The starting design was a 64-residue minibinder set against the C-terminal domain-containing protein of a TetR family transcriptional regulator from Bdellovibrio.

Target sequence: MEKMNTAKVSELNGLQGIFGFLRLISKSVDSKRLGEHLRWLGTEAEDPKVRKKVASYFAETRRIFYRLTQEAIANRELKAGLDAEDLAMTLEALVQGSIFQFGFLNEKNIERHLTNRISSVLQPYLITRPAITTK

Starting binder sequence: METVEQLLERAREKAKEEGYSPRQIKGLENIFNKDPEFLRELMAFADAKNAPLIATFILAFAEN

Here is the predicted structure of the unmutated complex.
Amino acid sequence: MEKMNTAKVSELNGLQGIFGFLRLISKSVDSKRLGEHLRWLGTEAEDPKVRKKVASYFAETRRIFYRLTQEAIANRELKAGLDAEDLAMTLEALVQGSIFQFGFLNEKNIERHLTNRISSVLQPYLITRPAITTK
Amino acid sequence: METVEQLLERAREKAKEEGYSPRQIKGLENIFNKDPEFLRELMAFADAKNAPLIATFILAFAEN
């Protein structure tokens, strides 16, 4: 019940920031138009201007995940010694792959889908402390 | 606190600076008009993280 239902995504950092960012990404995916998005990628990706803008989007998404991952490590939410850059690349790739698969799956909630995928990948790296409150 | 109209104007200017076409910017405005809370969250995130309009990937390229 201690959910941050009034907290703004912009105020979140670290691990909470990663999931807040997923919420923003989820809102940018129109499930009714996802097929149009995927067809566009298949037909327009050879245009150099489109490729450059897509590459820039991937780079900026990685930068945001990198920053949030570094914060999560500094906050002791993720194990020390992780390669934050490699993890950020993995998270970004997983998000893109999950969105692509969502367009072919009979899933009803993109945010839950992304959250489940990212949670699964992060689980081995979470710091679990004895007698720590959950949630 | 910024009004929805003020946020739309800032979002338009930011998208223009980021190289979105007029058609893409109009598409973004249509989406923001349908969901002003999303616009507010997105702009606050961009300001706080010094980030581009990250959540516009699908929307911006759907107009190409």

The binder lay across a mostly helical surface, using its third and fourth helices and the loop between them. Its Phe45 and Ile54 rested on the target's Phe21 and Ile64, and its Glu41 formed salt bridges with the target's Arg23 and Lys27. All structures and outcomes here were computed from models of the interface, and none was measured.

The Ile58Tyr mutant was predicted to bind more tightly than the starting design. The isoleucine, on helix 4, had only grazed the target's Ser28, Val29 and His37. Tyrosine reached further, hydrogen bonding to target Gln96 and lying against Ile99, so a long ring with a polar tip seemed to suit this partly polar site. The mutant became the reference for further substitutions.

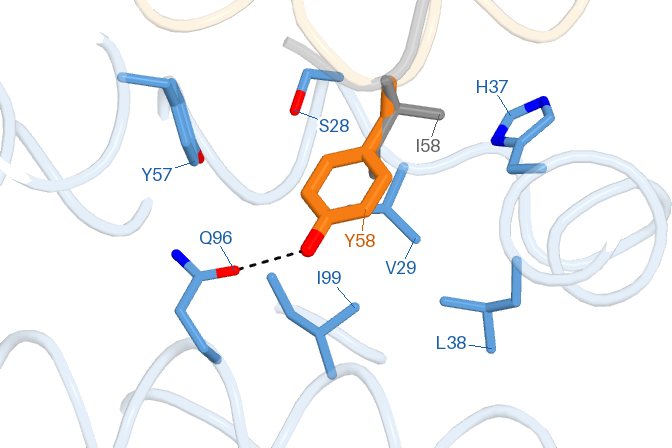
Ile58Tyr near target Gln96 and Ile99, with the old side chain gray, the new one orange and target residues blue. Dashes in these pictures mark polar contacts in a single prediction; only those that persist from model to model count as bonds in the text.

Predicted affinity for Gln24Val+Glu41Ile+Asn50Trp+Phe61Ile was severely compromised, and the complex could not be modelled with confidence. Isoleucine could not replace the salt bridges from Glu41 to target Arg23 and Lys27, but any of the four substitutions might have contributed.

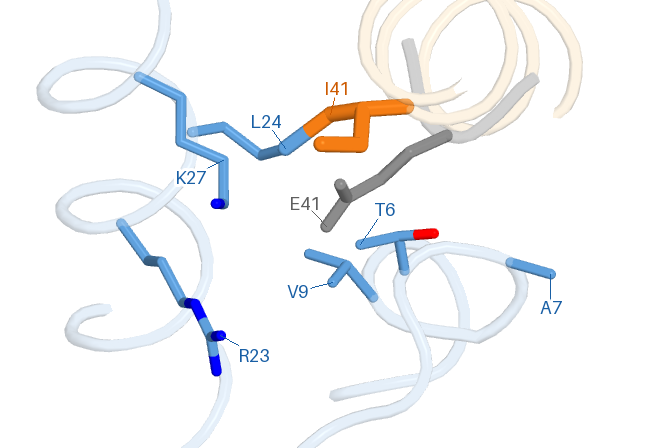
Glu41Ile near target Arg23, Leu24 and Lys27.

Swapping in Leu59Tyr left an about equally good binder in the prediction. Both side chains leaned on target Ser28 from helix 4, and the larger ring found no new partner. The reference was kept.

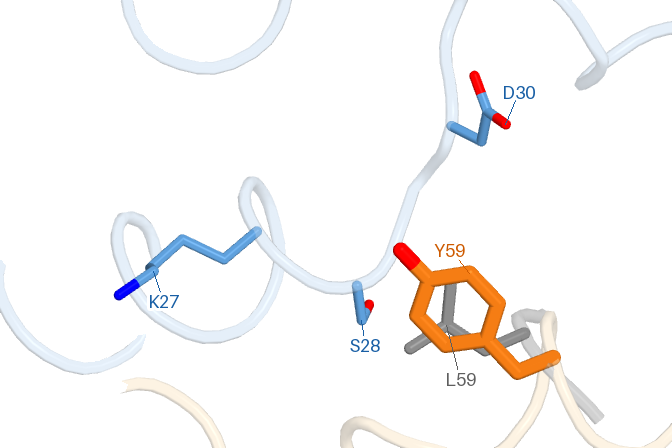
Leu59Tyr near target Lys27, Ser28 and Asp30.

Once Ala48Lys+Phe57Pro+Tyr58Phe+Leu59Phe was made, the modelled grip was looser than the reference's. The binder's Phe58 settled among hydrophobic target residues, including Leu34, Leu38 and Phe100, but had no hydroxyl to offer Gln96. The binder's Ile54 also came away from target Phe21, Glu60 and Ile64. Either loss could have mattered, and no single substitution could be blamed.

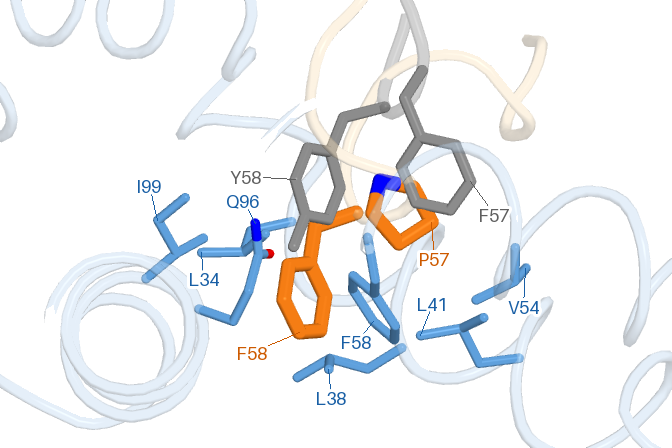
Tyr58Phe and Phe57Pro near target Leu34, Val54, Phe58, Gln96 and Ile99.

With Lys49Tyr, the binder ended up weaker in the prediction. The tyrosine, on helix 3, kept lysine's hydrogen bond to the backbone of target Leu12 and added packing against Arg67 and Leu68, while the binder's Tyr20 and Phe61 lost contacts elsewhere. The local contacts did not explain the decline, though a flexible, charged side chain may simply have fitted better.

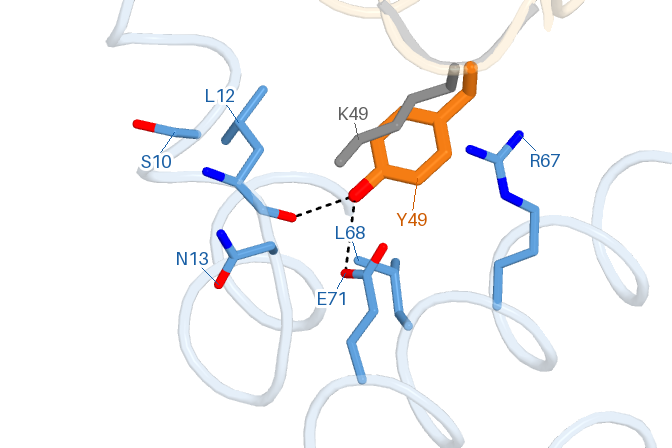
Lys49Tyr near target Leu12, Arg67, Leu68 and Glu71.

The Ala55Arg mutant was predicted to bind far more loosely. The small loop alanine had sat against target Leu24. Arginine kept the backbone hydrogen bond to target Ser28 but lay against Tyr57 instead, and the neighbouring binder Ile54 lost its hold on target Tyr57 and Glu60. A long, charged side chain probably crowded the loop.

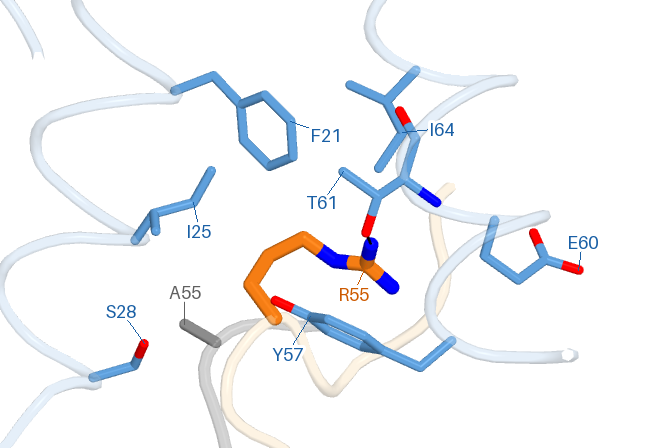
Ala55Arg near target Ser28, Tyr57 and Glu60.

Predicted affinity for Thr56Phe was improved. The loop threonine had made no lasting contact, whereas phenylalanine lay against target Phe21 and Leu24, with its backbone hydrogen bonded to Ser28. The binder shifted, bringing its Phe38 onto target Leu24 and Ser28 and moving its Phe45 from target Val9 to Leu12. Covering the hydrophobic patch with a ring was the likely benefit, and this mutant became the reference.

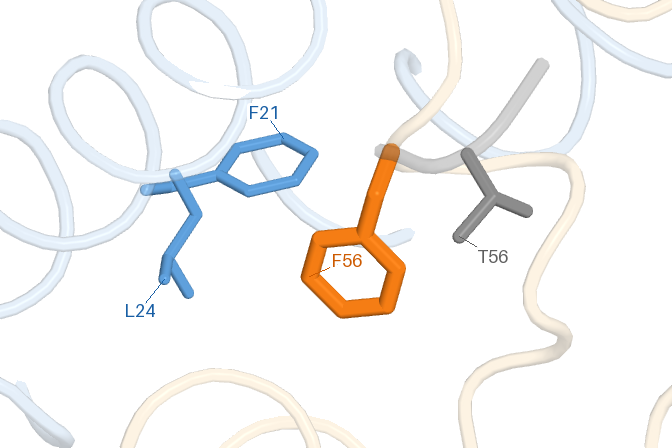
Thr56Phe near target Phe21 and Leu24, with the old binder laid onto the new pose.

Swapping in Pro36Ile+Glu41Gly+Phe45Tyr+Ala48Arg left a far weaker predicted binder, with no reliable placement on the target. Glycine removed the salt bridges of Glu41, here to target Lys8 and Arg23. Tyrosine added a hydroxyl to a ring that had been nestled among target Leu12, Phe21, Leu24 and Ile64. Both were plausible costs, but these helix 3 substitutions were not separated.

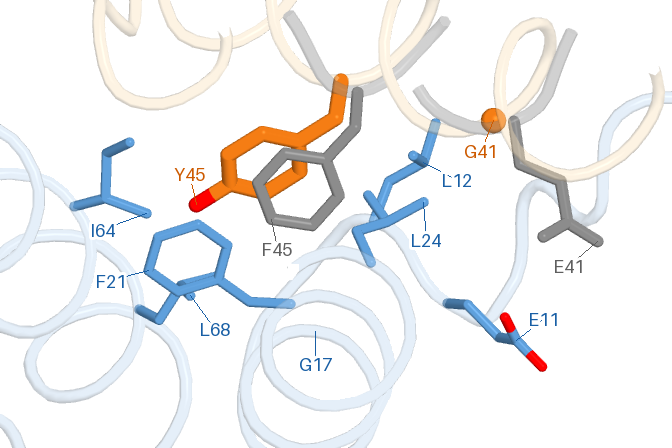
Phe45Tyr and Glu41Gly near target Leu12, Phe21, Leu24 and Ile64, with the mutant laid onto the earlier design's pose.

Once Asn64Ser was made, the binder was expected to grip about as tightly as the reference. The terminal asparagine had only brushed target Lys53 and serine made no persistent contact, so there was apparently little to lose. The reference stayed as it was.

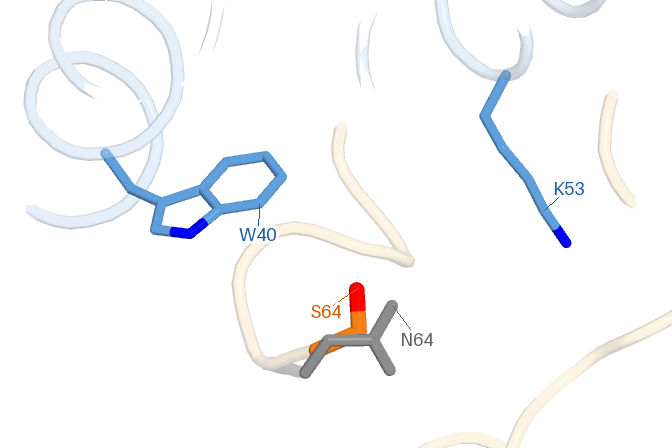
Asn64Ser near target Trp40 and Lys53.

With Phe38Tyr+Glu41His+Phe45Trp+Ile54Thr, the binder ended up far weaker in the prediction. It moved to a different position, with its Tyr38 on target Val50 and Lys53, and its His41 and Trp45 around target Asp47. Helix 3 had thus left the hydrophobic patch and its salt bridges, presumably for a poorer surface. Which substitution drove the move was unclear.

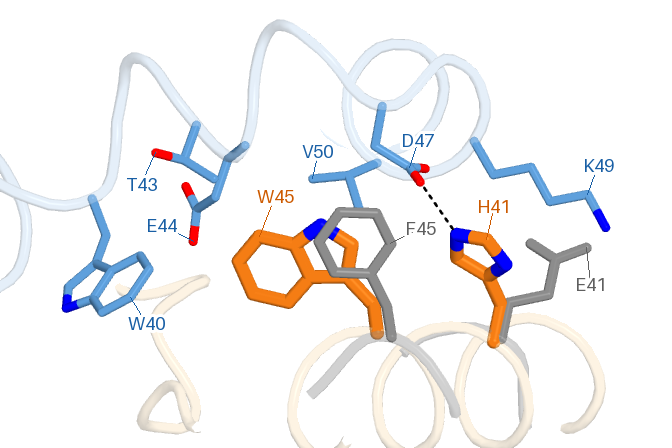
Phe45Trp and Glu41His near target Thr43, Glu44, Asp47 and Lys49, with the old binder laid onto the new pose.

The Ala51Tyr mutant was predicted to bind much more loosely. The loop alanine had fitted against target Ile64. Tyrosine touched Arg67 as well, but the binder shifted and its Lys49 lost hydrogen bonds to target Asn13 and the Leu12 backbone. There was probably too little room for a ring.

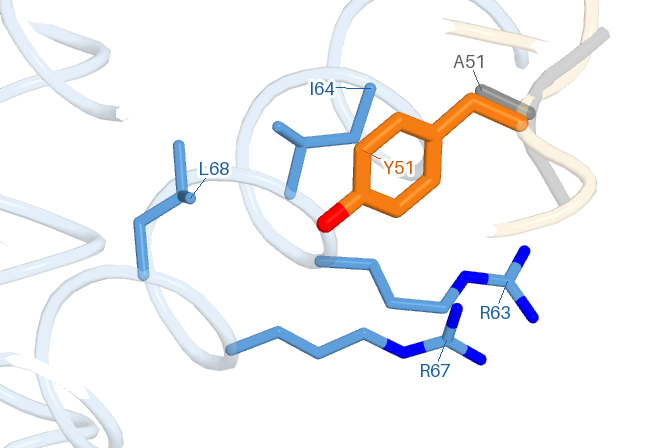
Ala51Tyr near target Ile64 and Arg67.

Predicted affinity for Asp35Gln+Phe38Gly+Arg40Ser+Ala48Glu was badly compromised, and no trustworthy arrangement of the complex emerged. Glycine removed the ring that had covered target Leu24, Lys27 and Ser28, and it may also have destabilised helix 3. The other three positions had made lighter contacts, but their share remained unknown.

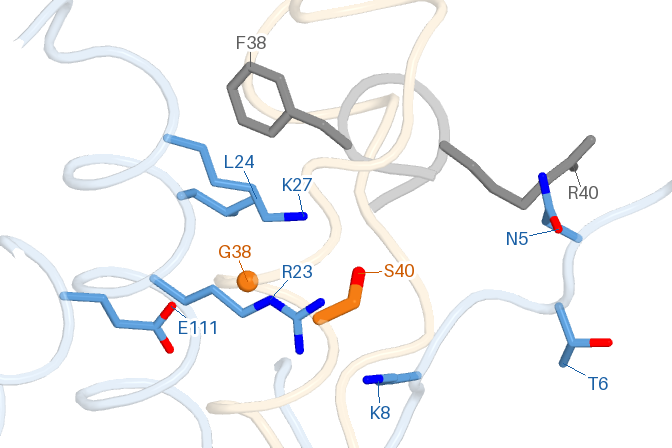
Phe38Gly and Arg40Ser near target Arg23, Leu24 and Lys27, with the mutant laid onto the earlier design's pose.

Swapping in Asn50Glu left predicted binding essentially unchanged. This loop residue hydrogen bonded to target Arg63 through its backbone, which glutamate could do equally well, and the new charge formed no salt bridge. The substitution was not kept.

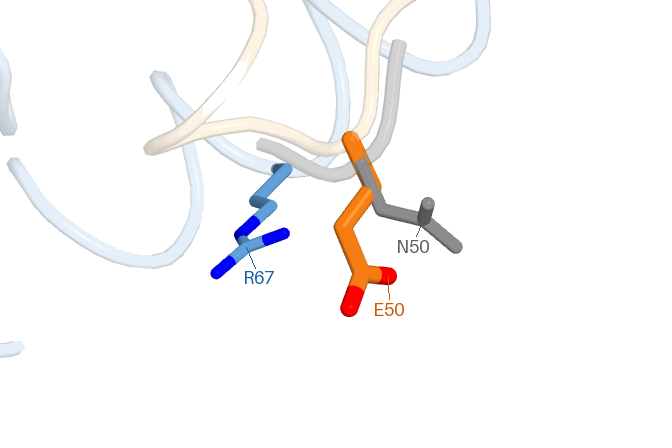
Asn50Glu near target Arg67.

Once Ile54Lys+Phe57Pro+Phe61Leu+Asn64Ser was made, the modelled grip was tighter than the reference's. Lys54 still lay against target Tyr57 and Glu60, now bringing a positive charge near that glutamate. Pro57, at the start of helix 4 where proline is readily tolerated, rested on target Tyr57 and Phe58. Leu61 met target Trp40 and Leu41, whereas the phenylalanine had touched Lys53. The binder's Phe56 also gained target Ile25, though it lost its backbone hydrogen bond to Ser28. Asn64Ser had been neutral alone, which pointed to the other three without singling one out. All four were carried into the new reference.

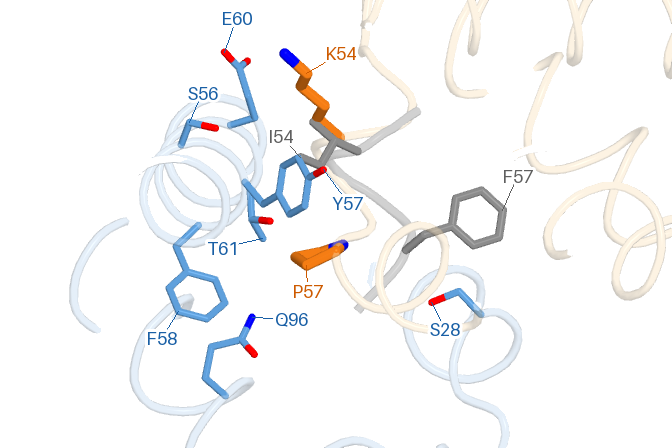
Ile54Lys and Phe57Pro near target Tyr57, Phe58 and Glu60.

With Tyr58Leu, the binder ended up weaker in the prediction. Leucine kept the contact with target Val29 but lost Leu34, Ile99 and the hydrogen bond to Gln96. Like the original isoleucine, it seemed too short for the site, and it had no polar group.

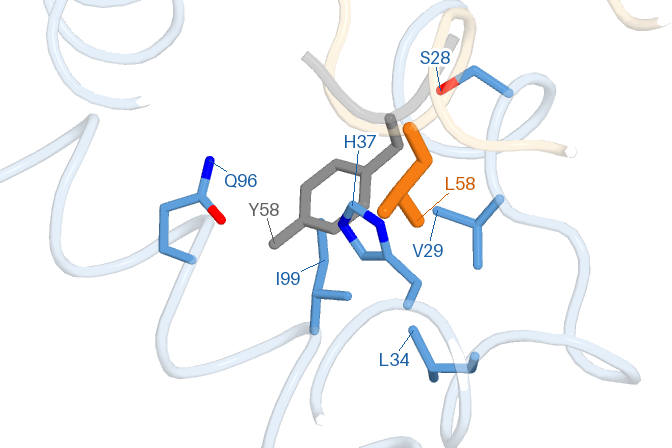
Tyr58Leu near target Val29, Leu34, Gln96 and Ile99.

The Leu42Met+Lys49Met+Lys54Thr+Ser64Asp mutant was predicted to bind more loosely. In this reference, Lys49 had hydrogen bonded to the target's Leu12 backbone and formed a salt bridge with Glu71. Methionine lost both, although it packed against target Ile64, Arg67 and Leu68 and removed a like charge beside Arg67. Thr54 also lost contact with target Glu60. Positions 42 and 64 hardly engaged the target, so the two lysines were the likelier cause.

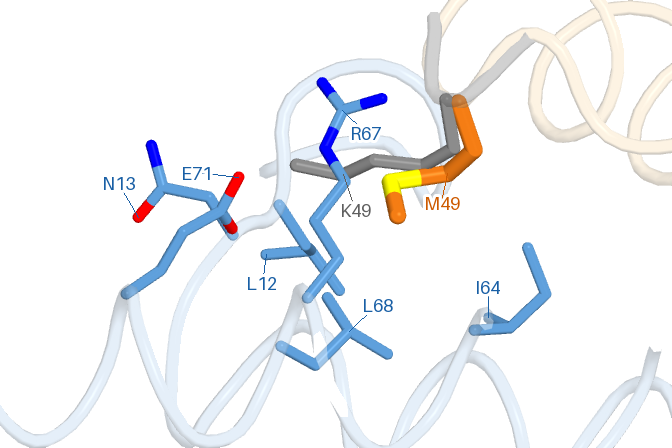
Lys49Met near target Leu12, Arg67, Leu68 and Glu71.

Predicted affinity for Lys54Leu was compromised. Leucine touched the same target residues, Tyr57 and Glu60, so the contacts alone gave no explanation. A positive charge near Glu60 may have been helpful, although no salt bridge had been seen.

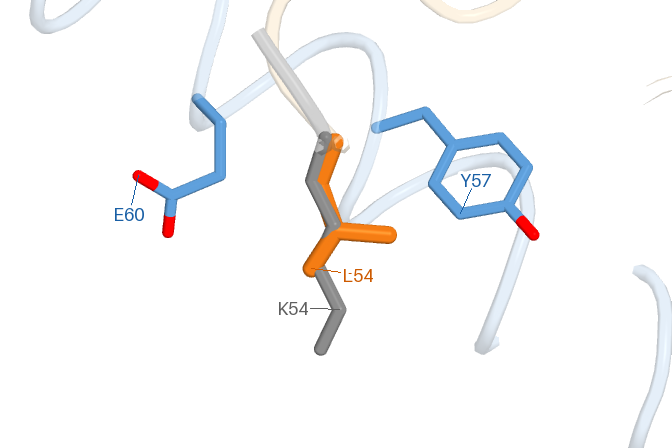
Lys54Leu near target Tyr57 and Glu60.

Swapping in Leu61Met left an about equally good binder in the prediction. Methionine stayed on target Leu41 and traded Trp40 for His37, suggesting that either medium-sized hydrophobic side chain would serve. Leucine was retained.

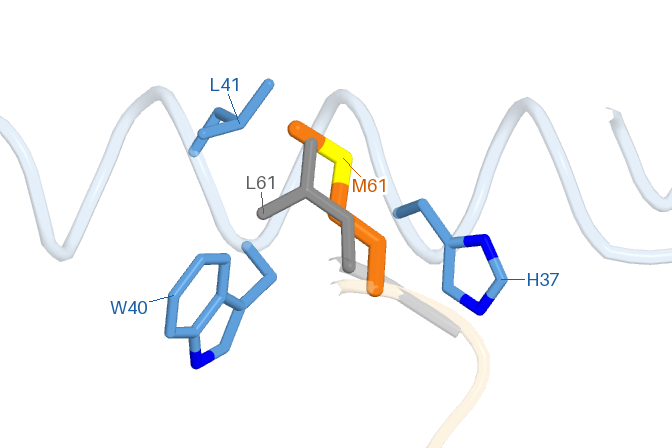
Leu61Met near target His37, Trp40 and Leu41.

The best design overall was therefore Ile54Lys+Thr56Phe+Phe57Pro+Ile58Tyr+Phe61Leu+Asn64Ser. It had a confidently modelled interface and was predicted to bind far better than the start.

Final binder sequence: METVEQLLERAREKAKEEGYSPRQIKGLENIFNKDPEFLRELMAFADAKNAPLKAFPYLALAES

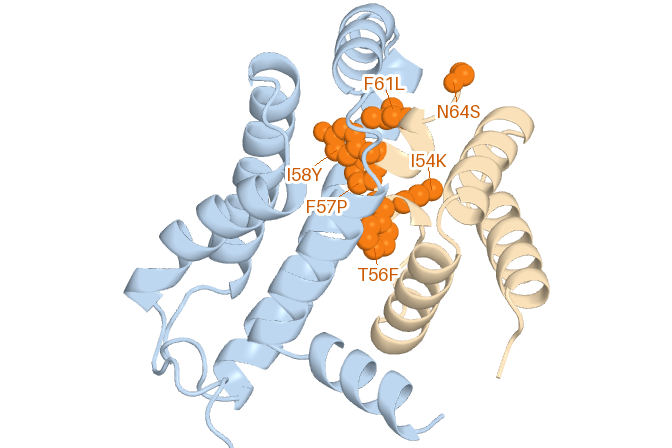
The whole final complex, with the target pale blue, the binder pale orange and side chains that differ from the start as orange spheres.

Taken together, the predictions favored a binder that covered the target's hydrophobic patch around Phe21, Leu24 and Ile25 with phenylalanine at binder position 56, and that reached target Gln96 and Ile99 with tyrosine at position 58. These two had the clearest support from single substitutions. On helix 3, the favored designs kept Phe38 and Phe45 on the same patch and Glu41 facing target Arg23 and Lys27, although those positions were only ever changed in groups.

The models also preferred lysine at binder position 49, near the target's Leu12 backbone and Glu71, and lysine over leucine at 54, beside target Glu60. Proline at 57 and leucine at 61 were favored as part of a combination, with methionine an equal alternative at 61. Positions 50, 59 and 64 tolerated the single substitutions tried. What the predictions argued against was bulk in place of the loop alanines at 51 and 55, a shorter aliphatic side chain at 58, uncharged replacements for the two lysines, and wholesale changes to the binding face of helix 3.